The target is 3-oxoacyl-ACP synthase from Flavobacteriales: MKNLKDLLFDHCENNINSKLKNYLKIDQELFKSLNEETKSSAGDKHETTRAMIQIEREKNSNRIKEIERLKKNLVLVKSVKPNNLDVKIGSIIFTTTKNYFISISSEIYKSNTNKIYCISPNSPIAKEYLGKKNGDIITFNKVKSRIEKII

The starting binder is a nanobody, numbered sequentially along its chain: QVQLQESGGGLVQPGGSLRLSCAASGDISSFNNVGWYRQAPGHQRELVAVKTKDGITYYTESVKGRFTISRDNARKMVYLQMNSLKPEDTAVYYCNADNFNPSYYLDRVDDYWGQGTQVTVSS

Structure prediction before any mutation:
Amino acid sequence: MKNLKDLLFDHCENNINSKLKNYLKIDQELFKSLNEETKSSAGDKHETTRAMIQIEREKNSNRIKEIERLKKNLVLVKSVKPNNLDVKIGSIIFTTTKNYFISISSEIYKSNTNKIYCISPNSPIAKEYLGKKNGDIITFNKVKSRIEKII
Amino acid sequence: QVQLQESGGGLVQPGGSLRLSCAASGDISSFNNVGWYRQAPGHQRELVAVKTKDGITYYTESVKGRFTISRDNARKMVYLQMNSLKPEDTAVYYCNADNFNPSYYLDRVDDYWGQGTQVTVSS
């Protein structure tokens, strides 16, 4: 039986893999579009179109590189021993308002018993929580939250 | 600011061994993670191995028991010992380093990449 942290890691991995699949599909479509423009006779409009496709391919390539980095980071976060003393990367934080998992930005995790926001350590909300302890009060966007449990 | 340069690639028969080296132009002792990725033609680049300062290692399943990552901070070197090589290991291998640390918050995480070295396993 998987514990909550394992379920959250699986959730994040599935989100990452879905995004990667989408970005790889987009690159394939852009490559096909580039080949179609190359087969056409050259002209000012066609040169501008090829340049724009190459720009979009570069942007998409940077997104794929970010996914590569996130996959590695998630692997490393999984290797960290549980810590209930203070909020770190890999912590599950239960508060009086919202619950968070700090690892990578992903879709909200929902189960019958849990609703947990998956957030990046670089997000403004995560920066407020990192280093905090059980019982600490965090104010974010004028909302006060008290940390009730850290896993 | 930091440059990584791979070496040690080449052509080898199946079952053979190669040792990849990665020389850093700066102090790699400050990087939490060093690692190797590979990319075969027509495939996405995949993580092969990572080693942290604390000695935590990760290997992708297809190379477990055959590949060993090591780091020598004094010599500013990262290594990948590759044994029992298979044709499926044919790829360009890239050295990587970064400061990501799951135990500590950092405002900024930089990563650094080498230019790659070709490994070809062919009978």

All structures and outcomes here are computed, not measured.

Claim: the Y58W mutant and the starting nanobody bind the target about equally. True or false?

Prediction: False; the mutant binds better and becomes the current lead. In CDR2, tryptophan rests against target Val75 just as tyrosine does. Its larger ring probably covers this hydrophobic helix residue more fully.

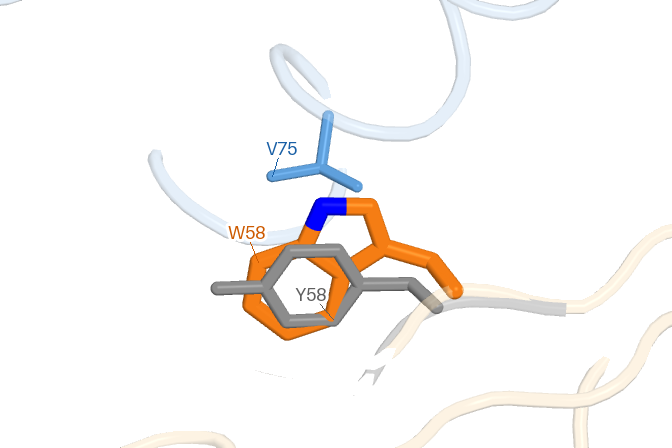
Y58W beside target Val75, with the old side chain gray, the new one orange and the target blue. Only one of the repeated predictions is pictured each time, with dashes for its possible hydrogen bonds; the text follows the consensus of the predictions, so the two can differ.

Can the Y105L/L106D mutant out-bind the current lead?

Prediction: No, it falls short. In CDR3, Tyr105 lies against target Pro121, Asn122, Lys127 and Leu130, whereas leucine reaches only Leu130. Binder position 106 grazes target Asn122 either way. The lost ring may cost more than a new hydrogen bond from binder Asp107 to Asn122 repays.

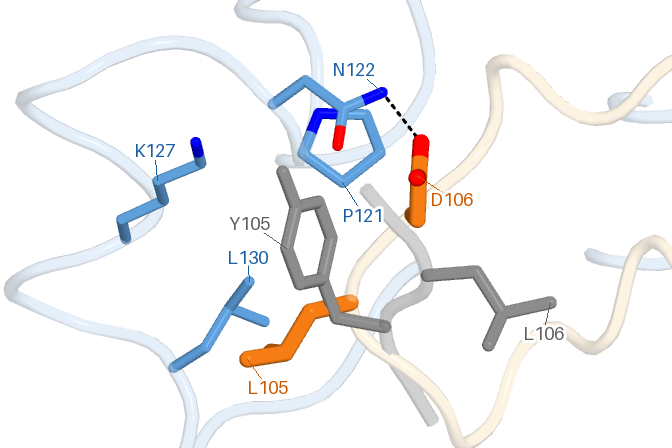
Y105L and L106D with target Pro121, Asn122, Lys127 and Leu130.

What does D107H do to affinity for the target?

Prediction: Lowers it. This CDR3 aspartate brushes target Asn122 and Lys127, while histidine finds no lasting partner. Framework Gln44 also loses its hydrogen bond to target Glu68. A small acidic side chain may suit the nearby lysine better.

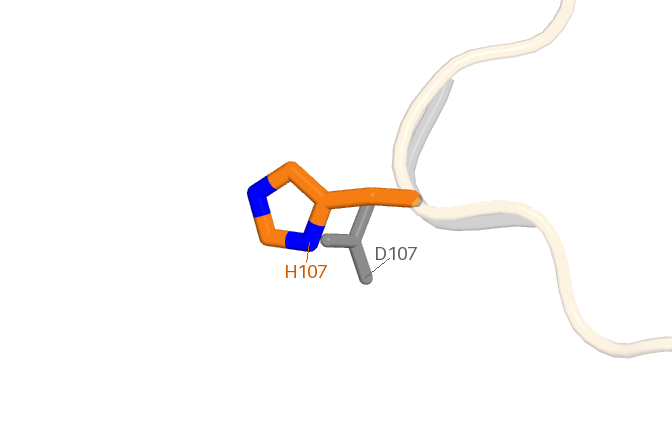
D107H, with the old binder overlaid on the new pose.

Evaluate T52V with Y104W: better binder, worse binder, or equivalent?

Prediction: Worse binder. CDR2 position 52 stays marginal to target Leu76, and CDR3 position 104 loses its faint touch on target Ile89. Binder Ile56 gains contact with target Ser79. These small changes do not explain the decline.

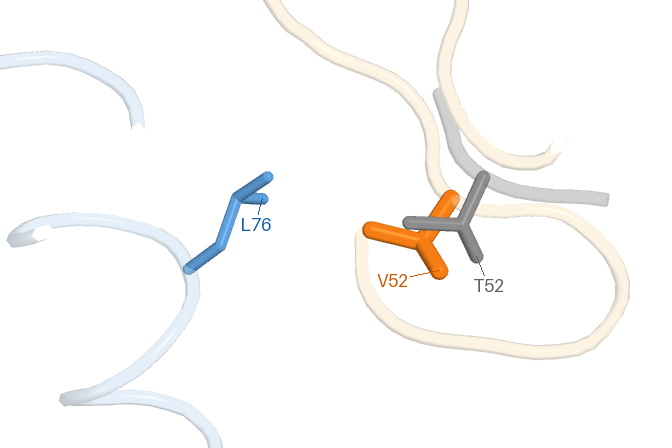
T52V beside target Leu76.

Claim: the W58Y/S103G/L106Y mutant and the current lead bind about equally. True or false?

Prediction: False; the mutant binds worse. In CDR3, Gly103 only skims target Ile89, and Tyr106, like leucine, only skims target Asn122. Framework Gln44 lets go of target Leu24 and Glu68. Returning the smaller ring to target Val75 probably contributes, since it undoes a replacement that helps alone.

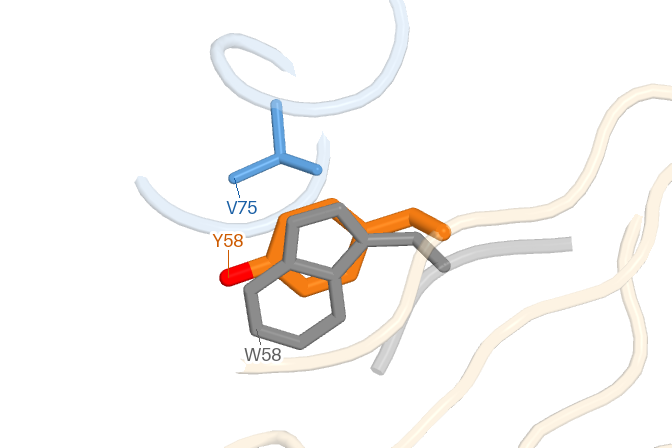
W58Y beside target Val75.

Can the S103G/Y104G mutant bind more tightly than the current lead?

Prediction: Yes, it can, and both replacements carry forward. Before, binder Ser103 has no stable contact and Tyr104 hardly reaches target Ile89. Now the glycines hydrogen-bond to Ile89, backbone to backbone. Binder Tyr105 leaves target Pro121 and settles against Asp86 and Lys88, hydrogen-bonding to Asp86. Glycine's flexibility plausibly lets CDR3 fit closely along this target loop.

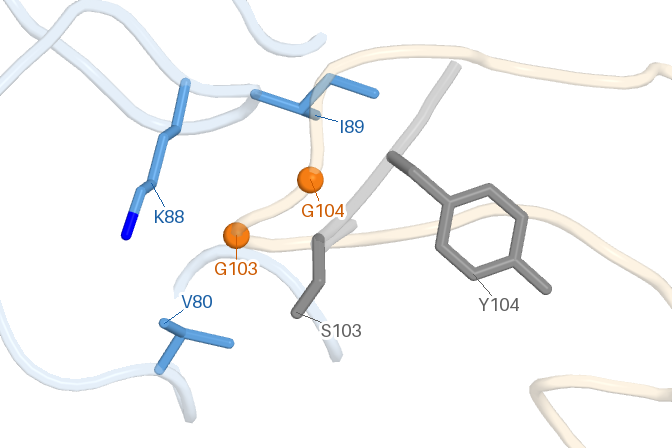
S103G and Y104G with target Val80, Lys88 and Ile89.

What do F100I and V109A together do to affinity?

Prediction: They lower it. In CDR3, Phe100 nestles among target Asn73, Leu76, Val77 and Ile89, but isoleucine keeps only Asn73 and Leu76. Binder Ala109 lacks valine's light contact with target Arg69 and Asn122. The pose shifts, and binder Gly103 loses its backbone bond. An underfilled hydrophobic patch is one likely cause.

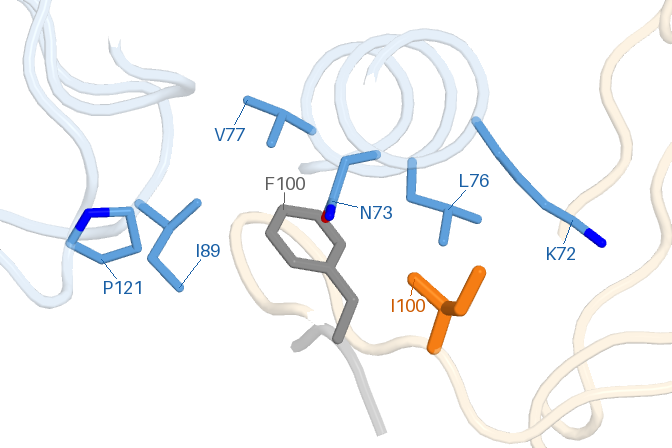
F100I with target Lys72, Asn73, Leu76, Val77, Ile89 and Pro121.

Is the T52P/F100W/G103H mutant a better binder, a worse one, or equivalent?

Prediction: A far worse binder. In a shifted pose, binder Trp100 trades target Asn73 for Val80, and binder position 52 grazes target Ser79 instead of Leu76. Binder His103 leans on target Lys88, and the backbone bonds from positions 103 and 104 to target Ile89 disappear. Binder Pro102 also leaves target Leu76 and Val77. CDR3 seems to fit less well, though no single replacement can be blamed.

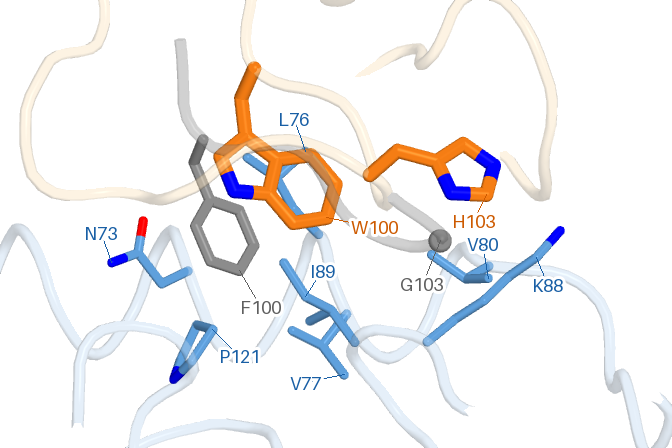
F100W and G103H amid target residues including Leu76, Val80, Lys88 and Ile89.

Claim: G104Y with D107L leaves binding about the same. True or false?

Prediction: False; binding is much weaker. Binder Tyr104 scarcely meets target Ile89, positions 103 and 104 lose their backbone bonds to it, and binder Tyr105 releases target Asp86. Binder Leu107 gives up aspartate's contact with target Pro121 and its hydrogen bond to Asn122, which a leucine side chain cannot make. Either replacement could be costly.

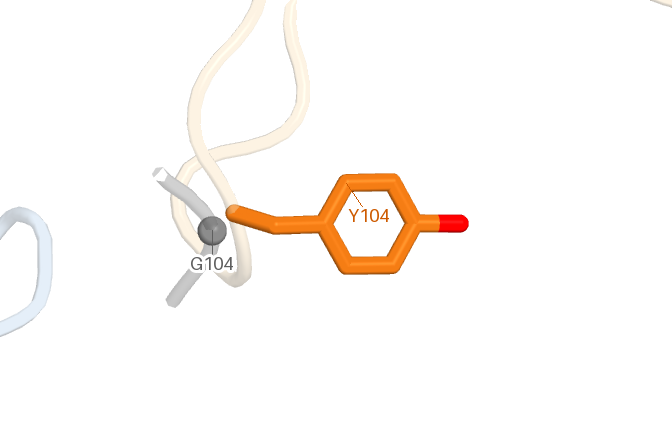
G104Y, with no target residue near enough to draw.

Can the G104S mutant out-bind the current lead?

Prediction: No, it binds worse. Serine keeps the backbone bond to target Ile89, and framework Gln44 even gains contact with target Leu20, so the contacts offer no clear reason. Perhaps the loop needs a backbone shape that glycine adopts more easily.

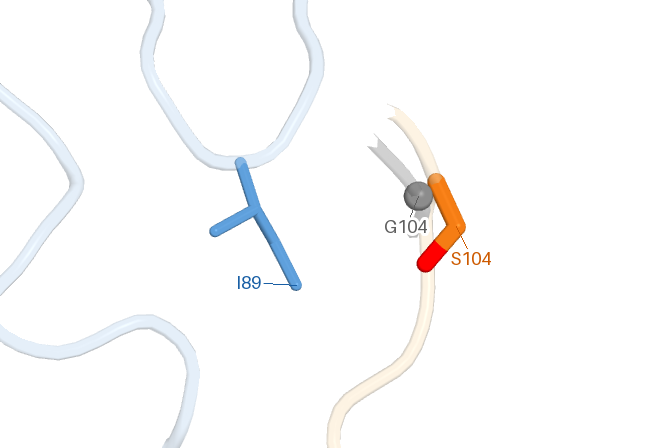
G104S beside target Ile89.

What happens to affinity with F31L, N32D and L106Y?

Prediction: It rises, and this mutant becomes the current lead. CDR1 positions 31 and 32 have no persistent target contact before or after, and CDR3 position 106 remains at the edge of target Ile89. Binder Asp107, however, leaves target Pro121 and gains a salt bridge to Arg69 and a backbone hydrogen bond to Asn122. The benefit looks indirect and cannot be assigned to one replacement.

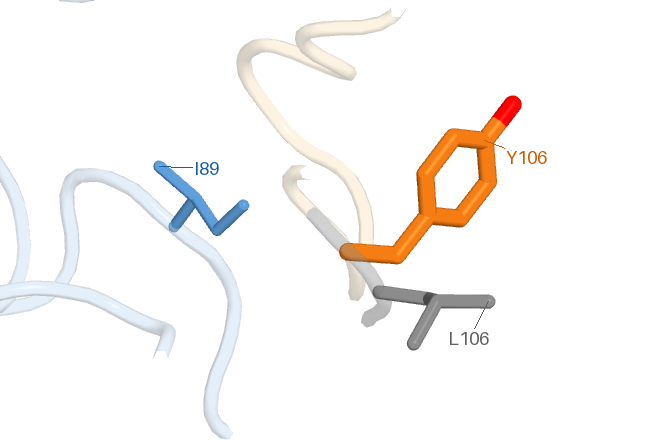
L106Y beside target Ile89.

Evaluate Y105P: better, worse, or equivalent?

Prediction: Far worse. Binder Tyr105 lies against target Asp86, Lys88 and Gly131 and hydrogen-bonds to Asp86; proline keeps none of this. Binder Gly103 also loses its backbone bond, and Asp107 its salt bridge. Besides removing the aromatic ring, proline restricts the backbone and may distort the loop.

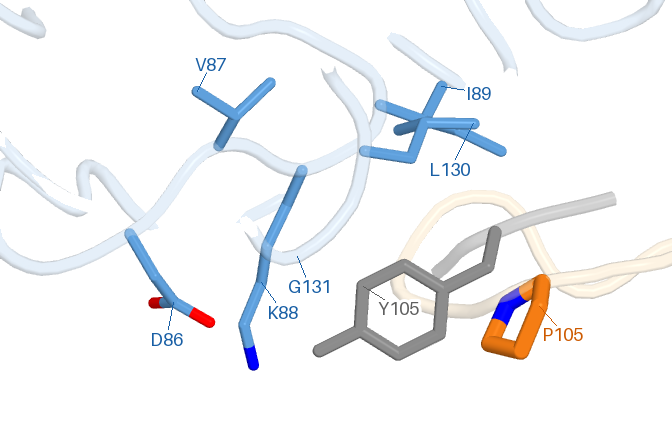
Y105P amid target residues including Asp86, Lys88 and Gly131.

Claim: the V109W mutant binds about as well as the current lead. True or false?

Prediction: False; it binds far worse. Either side chain at this CDR3 position contacts target Arg69, but with tryptophan, binder Asp107 loses its backbone hydrogen bond to target Asn122. Crowding is plausible, although the contacts hardly explain so large a drop.

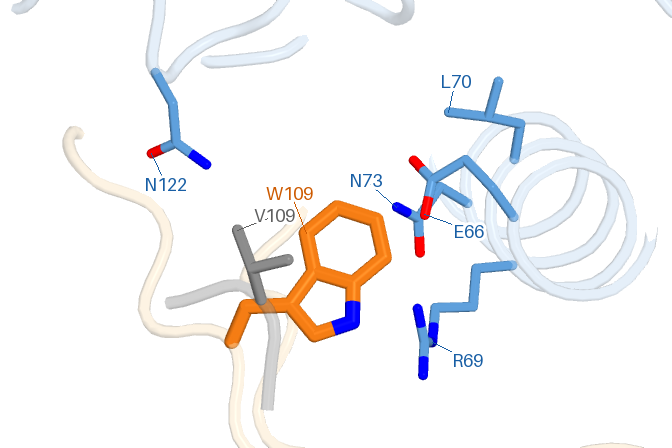
V109W with target Glu66, Arg69, Leu70, Asn73 and Asn122.

Can F100T improve on the current lead's binding?

Prediction: No, it falls far short. Threonine merely brushes target Asn73 and abandons the ring's contacts with Leu76, Val77 and Ile89. Binder Pro102 loses target Val80, and binder Asp107 its salt bridge. This lone replacement suggests that the patch needs a large hydrophobic anchor, which also steadies the rest of CDR3.

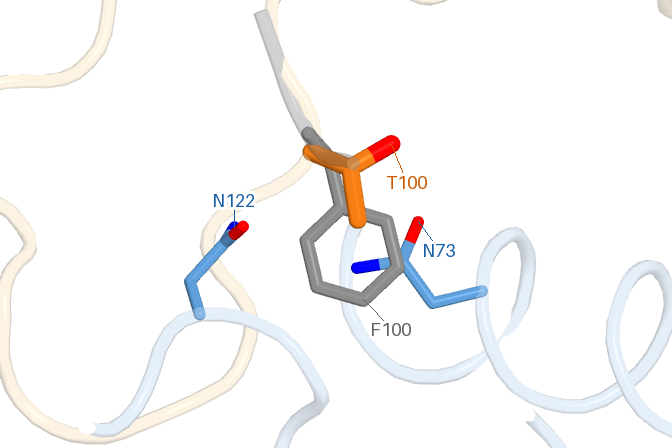
F100T with target Asn73 and Asn122, the old binder overlaid on the new pose.

What do N96L and Y106L do to affinity?

Prediction: They lower it sharply. In CDR3, Leu96 presses on target Lys72, which asparagine only grazes, while position 106 still just skims target Ile89. A nonpolar neighbor may suit the charged lysine poorly, but the reversal at 106 could also matter.

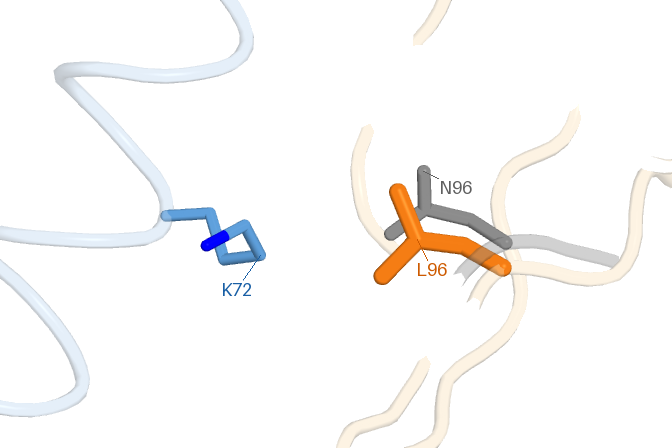
N96L beside target Lys72.

Evaluate N101D with G104S: better binder, worse binder, or equivalent?

Prediction: A much worse binder. CDR3 position 101 stays peripheral to target Ile89, but binder Ser104 loses the backbone bond to it. Binder Tyr105 no longer rests on target Asp86, and binder Asp107 loses a hydrogen bond to target Asn122. G104S alone already hurts, and the added charge may unsettle the loop further.

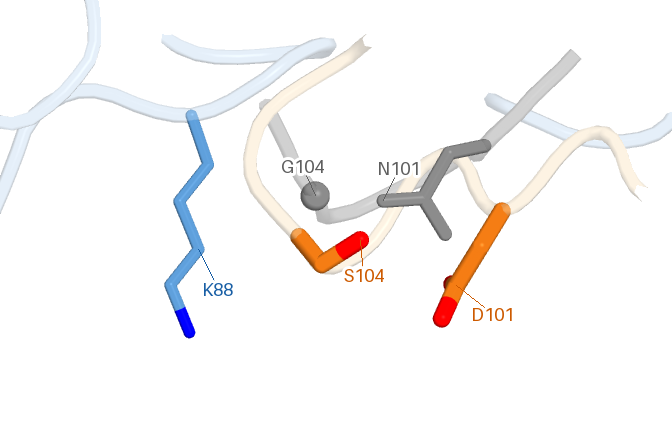
G104S and N101D with target Lys88.

The best design overall carries F31L, N32D, Y58W, S103G, Y104G and L106Y, and is predicted to bind far better than the start: QVQLQESGGGLVQPGGSLRLSCAASGDISSLDNVGWYRQAPGHQRELVAVKTKDGITWYTESVKGRFTISRDNARKMVYLQMNSLKPEDTAVYYCNADNFNPGGYYDRVDDYWGQGTQVTVSS

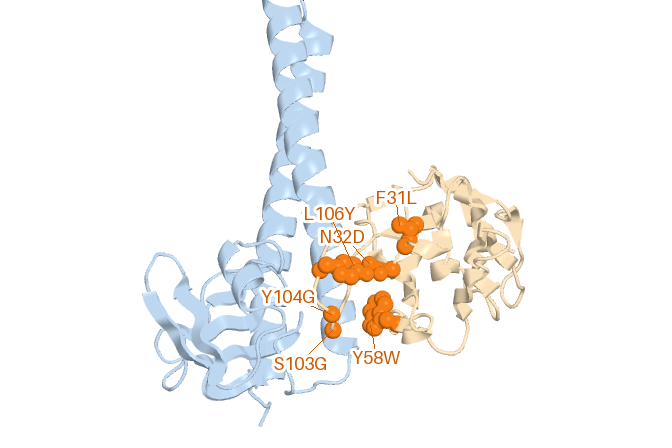
The final complex, with the target pale blue, the binder pale orange and the changed side chains as orange spheres.

What, then, does this target want? Along its helix, the predictions favor aromatic side chains: binder Trp58 on target Val75, and binder Phe100 among target Leu76, Val77 and the adjacent loop's Ile89. Complementary charges accompany them, with binder Arg45, Asp98 and Asp107 pairing with target Glu68, Lys72 and Arg69, respectively, though of these only position 107 is varied.

At the target's loop, the predictions favor glycines at binder positions 103 and 104, bonded to the backbone of target Ile89, followed by a tyrosine at 105 that reaches target Asp86 and Lys88. They disfavor a small side chain at binder position 100, even serine at 104, proline at 105, loss of the aspartate at 107, and tryptophan's bulk at 109.